Residue swaps in a nanobody against the lectin SML

The target is the L-rhamnose-binding lectin SML from Scomberomorus niphonius.

Target sequence: AVPTETTTTCDGNHVHRLSCDIGVISVQTALYGREDSETCIEGKSLQQISNTECSLLGAVDVLKSRCDGKKVCELSTNIFRPSDPCSDTYKYLQTKYNCFPAIYLVTCEHSVAHLHCDVGQVISVYNADYGRNDHTTCSYERVPSQIQNRDCSNPTSKVAESCSGKNNCTIEASNLVFGDPCVGIYKYLEVAYVCQYPSIV

Starting nanobody, numbered sequentially along the chain: QVQLQESGGGLVQAGGSLRLSCAASGYDFIFLVMGWYRQAPGKEREFVAAIIFRTTTKYADSVKGRFTISRDNAKNTVYLQMNSLKPEDTAVYYCAARELFGDDEVLYWGQGTQVTVSS

Predicted complex (target, then binder):
């Protein structure tokens, strides 16, 4: 079994961060709410922490959509507040995830991604995203307006459609191939994939 | 523990179609390599099709172009669409799963569903 990581962030417009030193994020569970009276309790009344059956339906789907297949994923706890599952309860965001042992590839806009496996193996694409999720990746000599929007997420199936089942594959990181999710933003293609022998089933 | 439940088998005339389904539980579905095997009377169980993630597929030569494997990761379900069925496709069809990074000799099996193709 792949080890599980946990990150917990108290509500209050704080940054919730998932990261993998080795491998890529695969979200398992996510709670926005409260399931115990011992987490994020500093300065809170008993009424604020006593409801331990508080959870937002669909929180895991949000985390998976934003974070699966990436090495680092950051999002504000604030994104869940419009869908408050339990008024008067002080909430937290807690995500359990694995660092899935996949090959991670970043290709800056206008460059060509090269996916490849050892002789006899084939590519299986786990996830791909063409956009921008930070201000440091592919940022050399970019002006601030090109990199300031860090919420440019565009999950795509096109890399899997072009590359899965092949030993070697190239695909251009471009608006022509993927569409432009964020006009004026300098983008990059993130791909997570594995190599497998095709006879293993 | 991984649990697999097949459905969709039955009797169909040659040239017809069936769609098999297999629901998986007890493990993170995206980490499972899902597949189908079949066993005709008096024969060994043979590979039919497999799928990794959403689109990485492999098929036995005898079914290429006629069978399509797909999966719905939100429903933890794998499908086998069987078209242009032939009497030699008659068999018990088994859903199979393997952990993606586990021991590749360890497979989990469903209980099987009968497919009978009459001429």
């Amino acid at each position: 079994a792949v080890p599980t990581e946990t990150t917990t962030t108290c509500d209050g417009n704080h940054v919730h961060r998932l990261s993998c030193d080795i491998g890529v994020i695969s979200v398992q569970t996510a709670l926005y709410g409260r399931e115990d009276s011992e987490t994020c309790i500093e300065g809170k009344s008993l009424q604020q922490i006593s409801n331990t059956e508080c959870s937002l339906l669909g929180a895991v789907d949000v985390l998976k959509s934003r974070c699966d297949g990436k090495k680092v994923c950051e999002l504000s706890t604030n994104i869940f507040r419009p869908s408050d599952p339990c008024s008067d309860t002080y909430k937290y965001l807690q995500t359990k995830y694995n660092c899935f042992p996949a090959i991670y590839l970043v290709t800056c806009e206008h460059s060509v991604a090269h996916l490849h496996c050892d002789v006899g193996q084939v590519i299986s694409v786990y996830n791909a995203d063409y956009g921008r999720n930070d201000h440091t990746t592919c940022s050399y000599e970019r002006v601030p307006s090109q990199i300031q929007n860090r919420d440019c997420s565009n999950p795509t199936s096109k890399v899997a459609e072009s590359c899965s089942g092949k030993n070697n594959c190239t695909i251009e990181a471009s608006n022509l191939v993927f569409g432009d999710p964020c006009v004026g933003i300098y983008k990059y293609l993130e791909v997570a994939y594995v190599c497998q022998y095709p006879s293993i089933v | 523990q991984v649990q697999l439940q097949e459905s969709g088998g039955g009797l169909v005339q040659a040239g017809g179609s069936l769609r098999l389904s297999c629901a998986a539980s007890g493990y993170d579905f995206i980490f499972l390599v899902m597949g189908w095997y079949r066993q005709a009377p008096g024969k060994e169980r043979e590979f039919v099709a497999a799928i990794i993630f959403r689109t990485t597929t492999k098929y036995a030569d005898s079914v290429k172009g006629r069978f399509t494997i797909s999966r719905d990761n939100a429903k933890n379900t794998v499908y086998l669409q069987m078209n242009s069925l032939k009497p030699e496709d008659t068999a018990v069809y088994y859903c199979a799963a393997r952990e993606l990074f586990g021991d590749d000799e360890v497979l989990y099996w469903g209980q099987g569903t009968q497919v009978t193709v009459s001429s």

All structures and binding outcomes described here are computed predictions, not measurements.

1. The first candidate combines T56K in CDR2 with L100M in CDR3. In the starting binder, T56 rests on target S124 and hydrogen-bonds to target S164, while L100 lies against target F100 and Q196. Predicted binding is reduced, and the starting design remains the running best. No reliable pose emerges to show which swap is responsible.

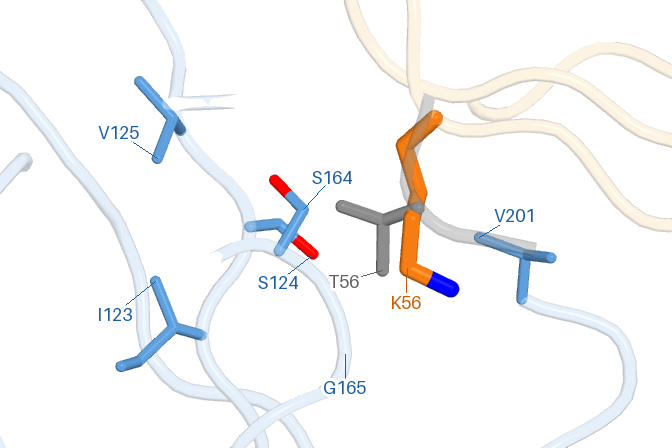
T56K, with the old side chain in gray, the new one in orange, and target residues including S124, V125 and S164 in blue. The close-ups each come from a single predicted structure, whose polar contacts are dashed; the text follows the consensus of the predictions, so the two can differ.

2. I52A and K58N shorten two CDR2 side chains: I52 touches target Q196, and K58 hydrogen-bonds to the backbone of target P198. The pair is expected to hurt. The binder cannot be placed with confidence, so loss of those contacts is only a possible explanation.

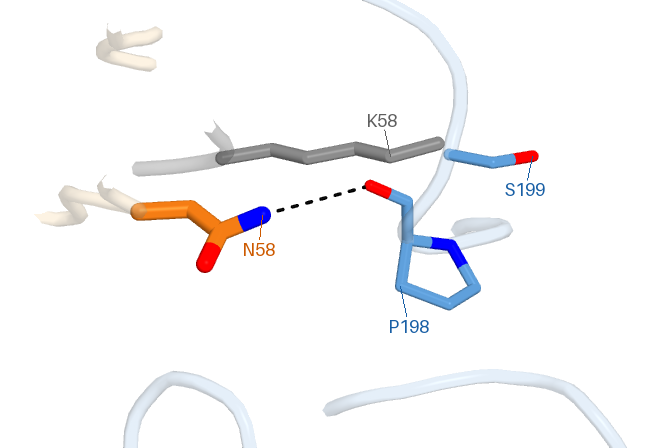
K58N beside target P198 and S199.

3. F31Y in CDR1 comes with F53L in CDR2. Binder F31 contacts target S26, N98 and F100, and binder F53 covers target F100, S124, V125, Y126 and V194. Predicted affinity is higher, making this the running best. Y31 hydrogen-bonds to target N98 and extends its packing to V2 and P101, while L53 retains target F100, S124 and Y126. The added hydroxyl, the smaller leucine or both may contribute.

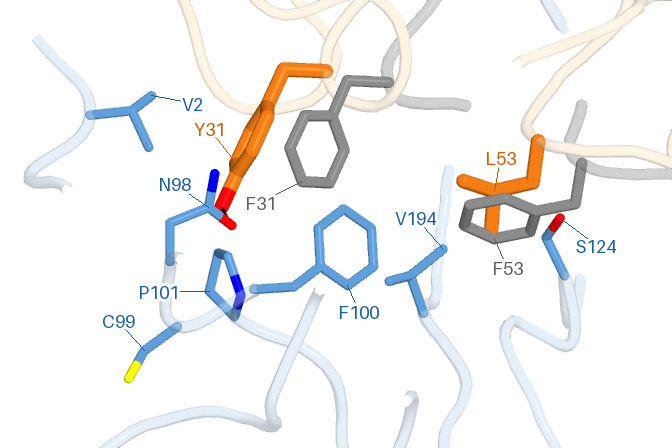
F31Y and F53L with target V2, N98, F100, P101 and S124.

4. D28S and Y31W alter two CDR1 residues that both hydrogen-bond to target N98, with Y31 also touching target V2, F100 and P101. Predicted binding is essentially unchanged, and neither swap is kept. In a shifted pose, S28 makes little contact, W31 bonds to target S26, and binder R54 bonds to target Y126 and N127. These gains may offset the losses.

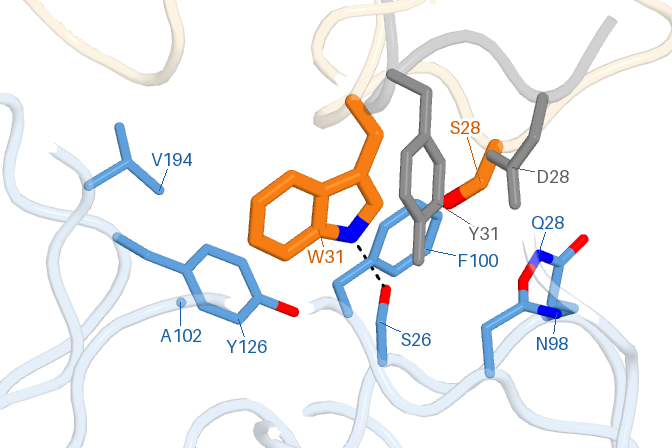
D28S and Y31W with target S26, Q28, N98, F100 and Y126.

5. L100Q puts an amide in place of the CDR3 leucine, which lies against target F100 and Q196 and bonds to the latter through its backbone. Predicted affinity is much lower, and no dependable pose is found. This single swap suggests that the site beside the target's aromatic ring needs a nonpolar side chain.

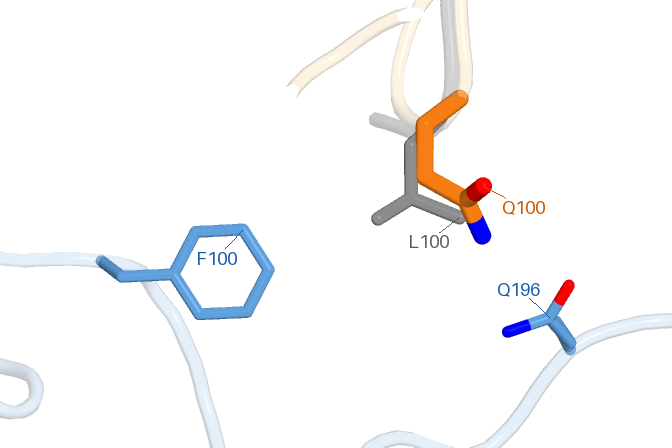
L100Q beside target F100 and Q196.

6. F101N replaces the neighboring CDR3 ring, which sits against target F100, P101 and V194. The swap is predicted to be strongly deleterious. The resulting pose is uncertain, but a small, polar asparagine is probably unable to cover this hydrophobic patch.

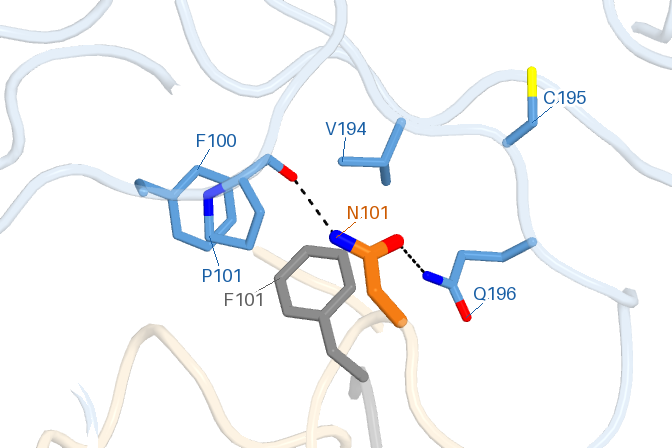
F101N with target F100, P101 and V194.

7. Y31I is paired with T55L in CDR2. Y31 spans target V2, F100 and P101 and bonds to N98, while binder T55 bonds to target S164. Predicted binding is reduced. The pose moves, leaving I31 on target F100 alone and L55 against target A160 and E161. Neither new side chain can hydrogen-bond, which may account for the decline.

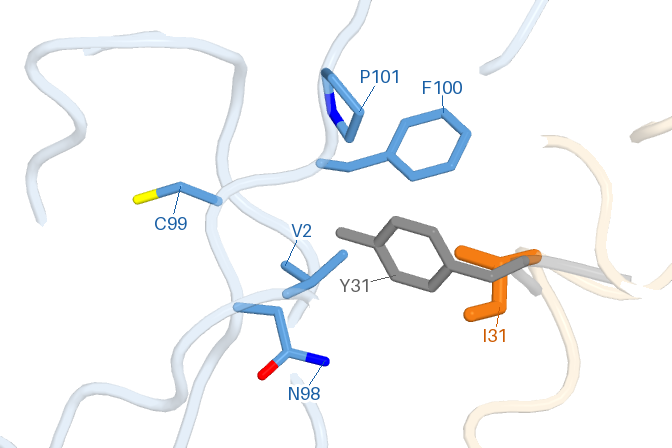
Y31I with target V2, N98, F100 and P101.

8. L53F restores the original CDR2 ring, together with K58N. L53 contacts target F100, S124 and Y126, whereas K58 only grazes target S199. Predicted affinity is probably lower, so candidate 3 remains the running best. F53 regains target V125 and V194, but binder Y31 loses its bond to target N98 and its contact with P101. Extra packing in one loop may come at the expense of another.

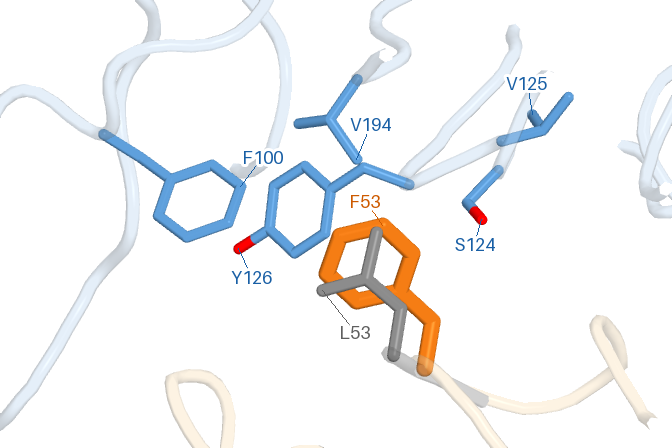
L53F with target F100, S124, V125, Y126 and V194.

9. D28Q lengthens and neutralizes the CDR1 residue that bonds to target N98. The swap is predicted to be neutral and is not retained. Q28 keeps that bond and adds one to the backbone of target V2, but binder Y31 loses its own bond to target N98, apparently an even exchange.

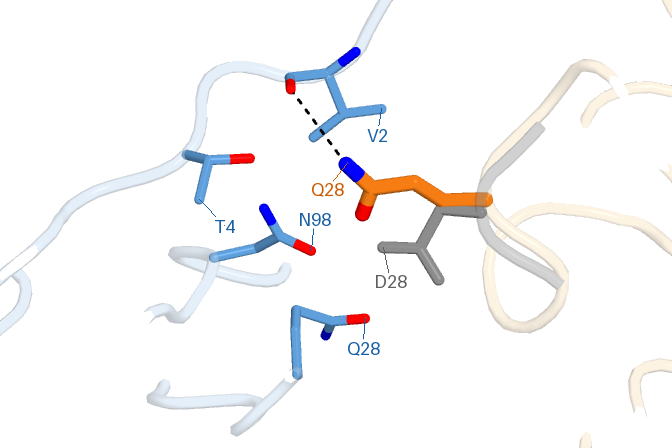
D28Q with target V2, T4, Q28 and N98.

10. A50L in CDR2 and R98F in CDR3 introduce large nonpolar groups. A50 has no consistent target contact, and R98 only brushes target Q196, Y197, S199 and I200. Predicted binding is greatly reduced, with no trustworthy pose. The sparse original contacts do not explain this, though crowding or loss of the charge could.

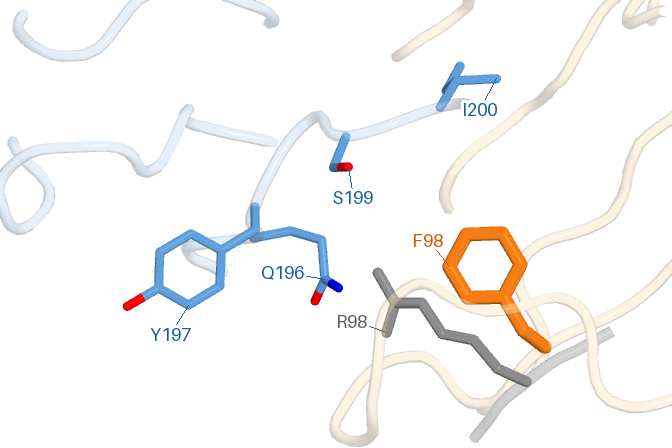
R98F with target Q196, Y197, S199 and I200.

11. I30E in CDR1 and F101Y in CDR3 add polarity around target F100, which both old residues touch. I30 also meets target Y126, and F101 meets target P101 and V194. The pair is expected to hurt, though with some doubt. E30 bonds to target S26 and Y101 to the backbone of target P101, but both leave target F100. The new bonds may not repay the lost hydrophobic contact.

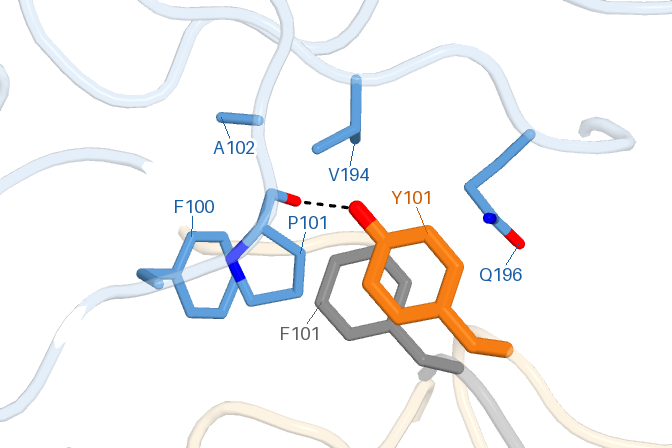
F101Y with target F100, P101, A102 and V194.

12. A50T modestly enlarges the CDR2 alanine, which makes no stable contact with the target. Predicted binding is improved, and this candidate becomes the running best. T50 only skims target I200, but binder Y37 now packs there, and binder T56 and R98 bond to the target backbone at I123 and Y197, respectively. The benefit seems indirect, perhaps from better seating of the target's C-terminal tail.

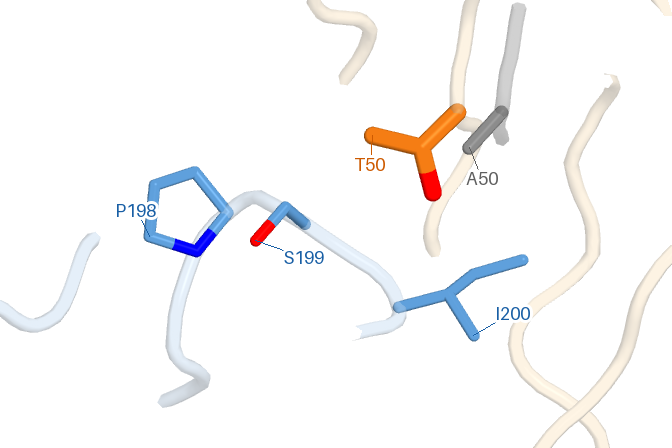
A50T with target P198, S199 and I200.

13. V33K in CDR1 is combined with K58N. V33 scarcely reaches target Q196, and K58 now rests on target P198. Predicted affinity is higher, and both swaps enter the running best. K33 bonds to target Q196 and the backbone of Y197 and S199, and lies along I200. Binder N58 makes little contact, while T50 gains a bond to the backbone of target P198. Lysine's amine suits exposed backbone carbonyls, a plausible source of the gain, although the swap is not tested alone.

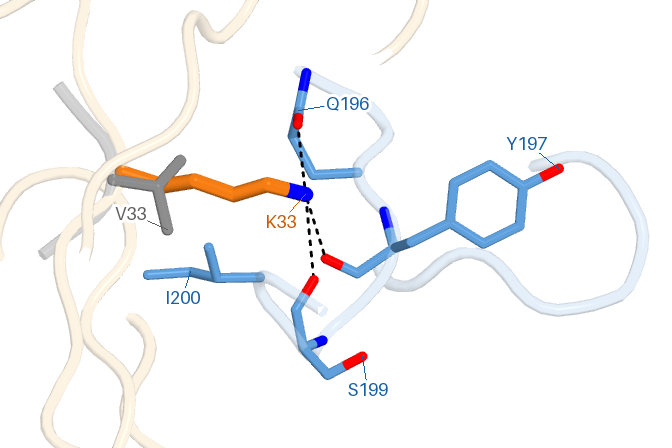
V33K with target Q196, Y197, S199 and I200.

14. N58D adds a negative charge where N58 grazes target P198, and L100I reshapes the leucine lying on target F100 and Q196. The combination is predicted to be deleterious. D58 makes no lasting contact, and I100 keeps target Q196 but loses F100. Shape may therefore matter at binder position 100, though the new charge could also be responsible.

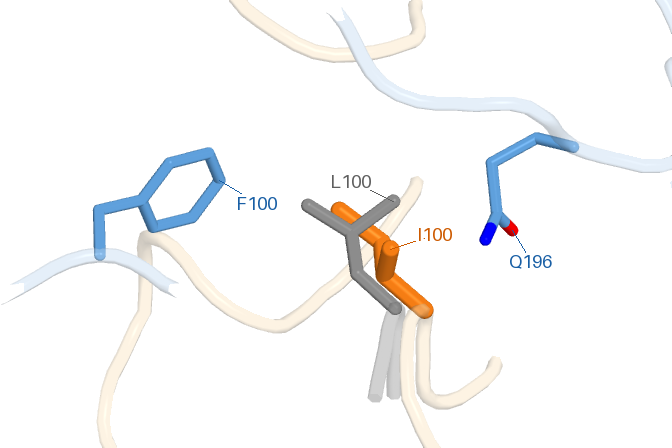
L100I beside target F100 and Q196.

15. G35Y in CDR1 and R98Y in CDR3 place two rings near target I200. G35 barely reaches that residue, while R98 lies against it and bonds to its backbone. Predicted affinity is far lower. The binder shifts: Y35 bonds to target S199, Y98 disengages, and K33 loses its three original hydrogen bonds. Added bulk probably displaces the target's tail.

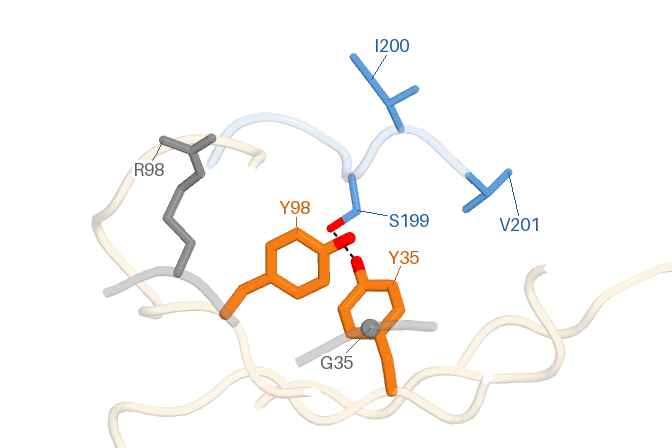
G35Y and R98Y with target S199, I200 and V201.

16. Y31F and K33V return CDR1 to its starting sequence. Y31 bonds to target N98, and K33 to target Q196, Y197 and S199. Predicted binding is reduced. F31 still contacts target V2, N98 and F100, but V33 hardly touches the tail. Binder R98 picks up bonds to target Q196 and Y197, seemingly too little to replace those removed.

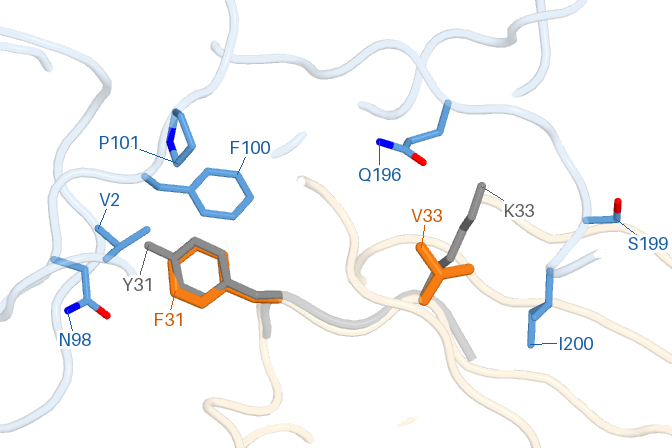
Y31F and K33V with target N98, F100, Q196, S199 and I200.

17. L53F is now paired with R98I. L53 sits on target F100, S124 and Y126, and R98 holds target I200 by packing and a bond to its backbone. The swaps are expected to hurt substantially. F53 again broadens its contacts, but I98 keeps only the packing, binder K33 loses its bond to target Q196, and binder Y37 releases target V201. A loosened tail is a likely cause, though neither swap is isolated.

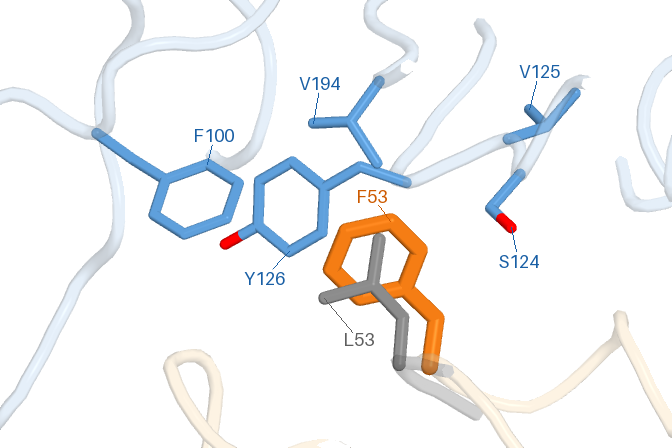
L53F among target F100, S124, V125, Y126 and V194.

18. Y31F removes the hydroxyl from the residue bonded to target N98, and G35F adds a ring where glycine lightly touches target I200. Predicted binding is sharply reduced, and the pose is unresolved. Together with candidate 15, this suggests little room at binder position 35, although each case includes a second swap.

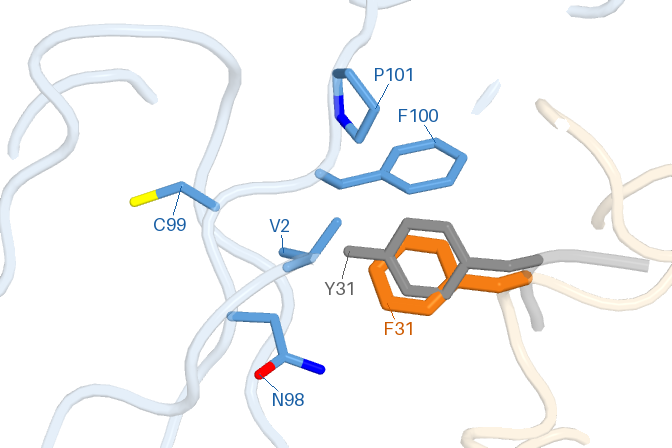
Y31F with target V2, N98, F100 and P101.

19. Y31R accompanies T50Y. Y31 contacts target V2, F100 and P101 and bonds to N98, while binder T50 bonds to the backbone of target P198 and touches S199 and I200. Predicted affinity is about the same, and the running best stands. R31 keeps target V2, N98 and F100 and adds a bond to the C99 backbone, while binder Y50 preserves the threonine's contacts. Both appear able to fill the old roles.

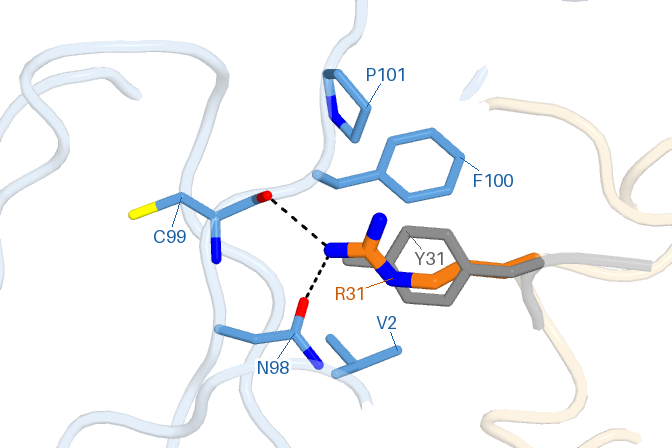
Y31R with target V2, N98, C99 and F100.

The best design overall is candidate 13, carrying F31Y, V33K, A50T, F53L and K58N. Its predicted binding is greatly improved over the start, and its interface is modelled with moderate confidence.

Final sequence: QVQLQESGGGLVQAGGSLRLSCAASGYDFIYLKMGWYRQAPGKEREFVATIILRTTTNYADSVKGRFTISRDNAKNTVYLQMNSLKPEDTAVYYCAARELFGDDEVLYWGQGTQVTVSS

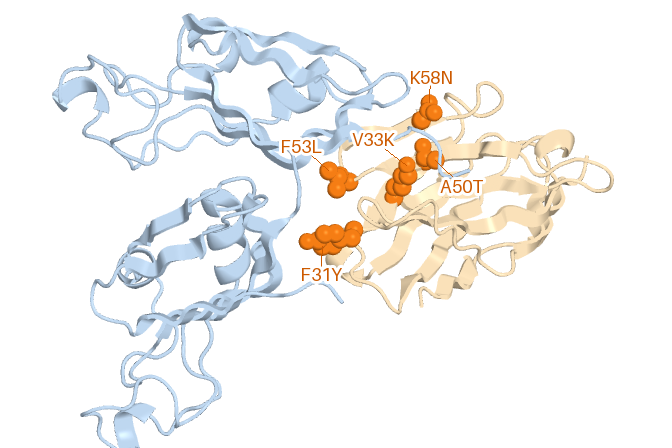
The final complex, with the target in pale blue, the binder in pale orange, and side chains that differ from the start as orange spheres.

The predictions favor a binder that covers the hydrophobic patch around target F100 and holds the target's tail from Q196 to V201. On the patch, binder L100 and F101 have the clearest support, since a polar amide at either position is strongly disfavored. Binder I30 and L53 add nonpolar contact at target Y126. Binder position 31 suits a long side chain that both packs and hydrogen-bonds, such as tyrosine, with tryptophan and arginine tolerated in paired swaps. Position 28 is comparatively permissive.

Along the tail, the predictions favor hydrogen-bond donors that reach the target backbone: binder K33, Y37, T50 and R98, with L107 and W109 packing nearby. On the evidence of paired swaps, they disfavor aromatic bulk at binder position 35, hydrophobic or aromatic replacements for R98, and probably the exchange of nonpolar contact with target F100 for new hydrogen bonds.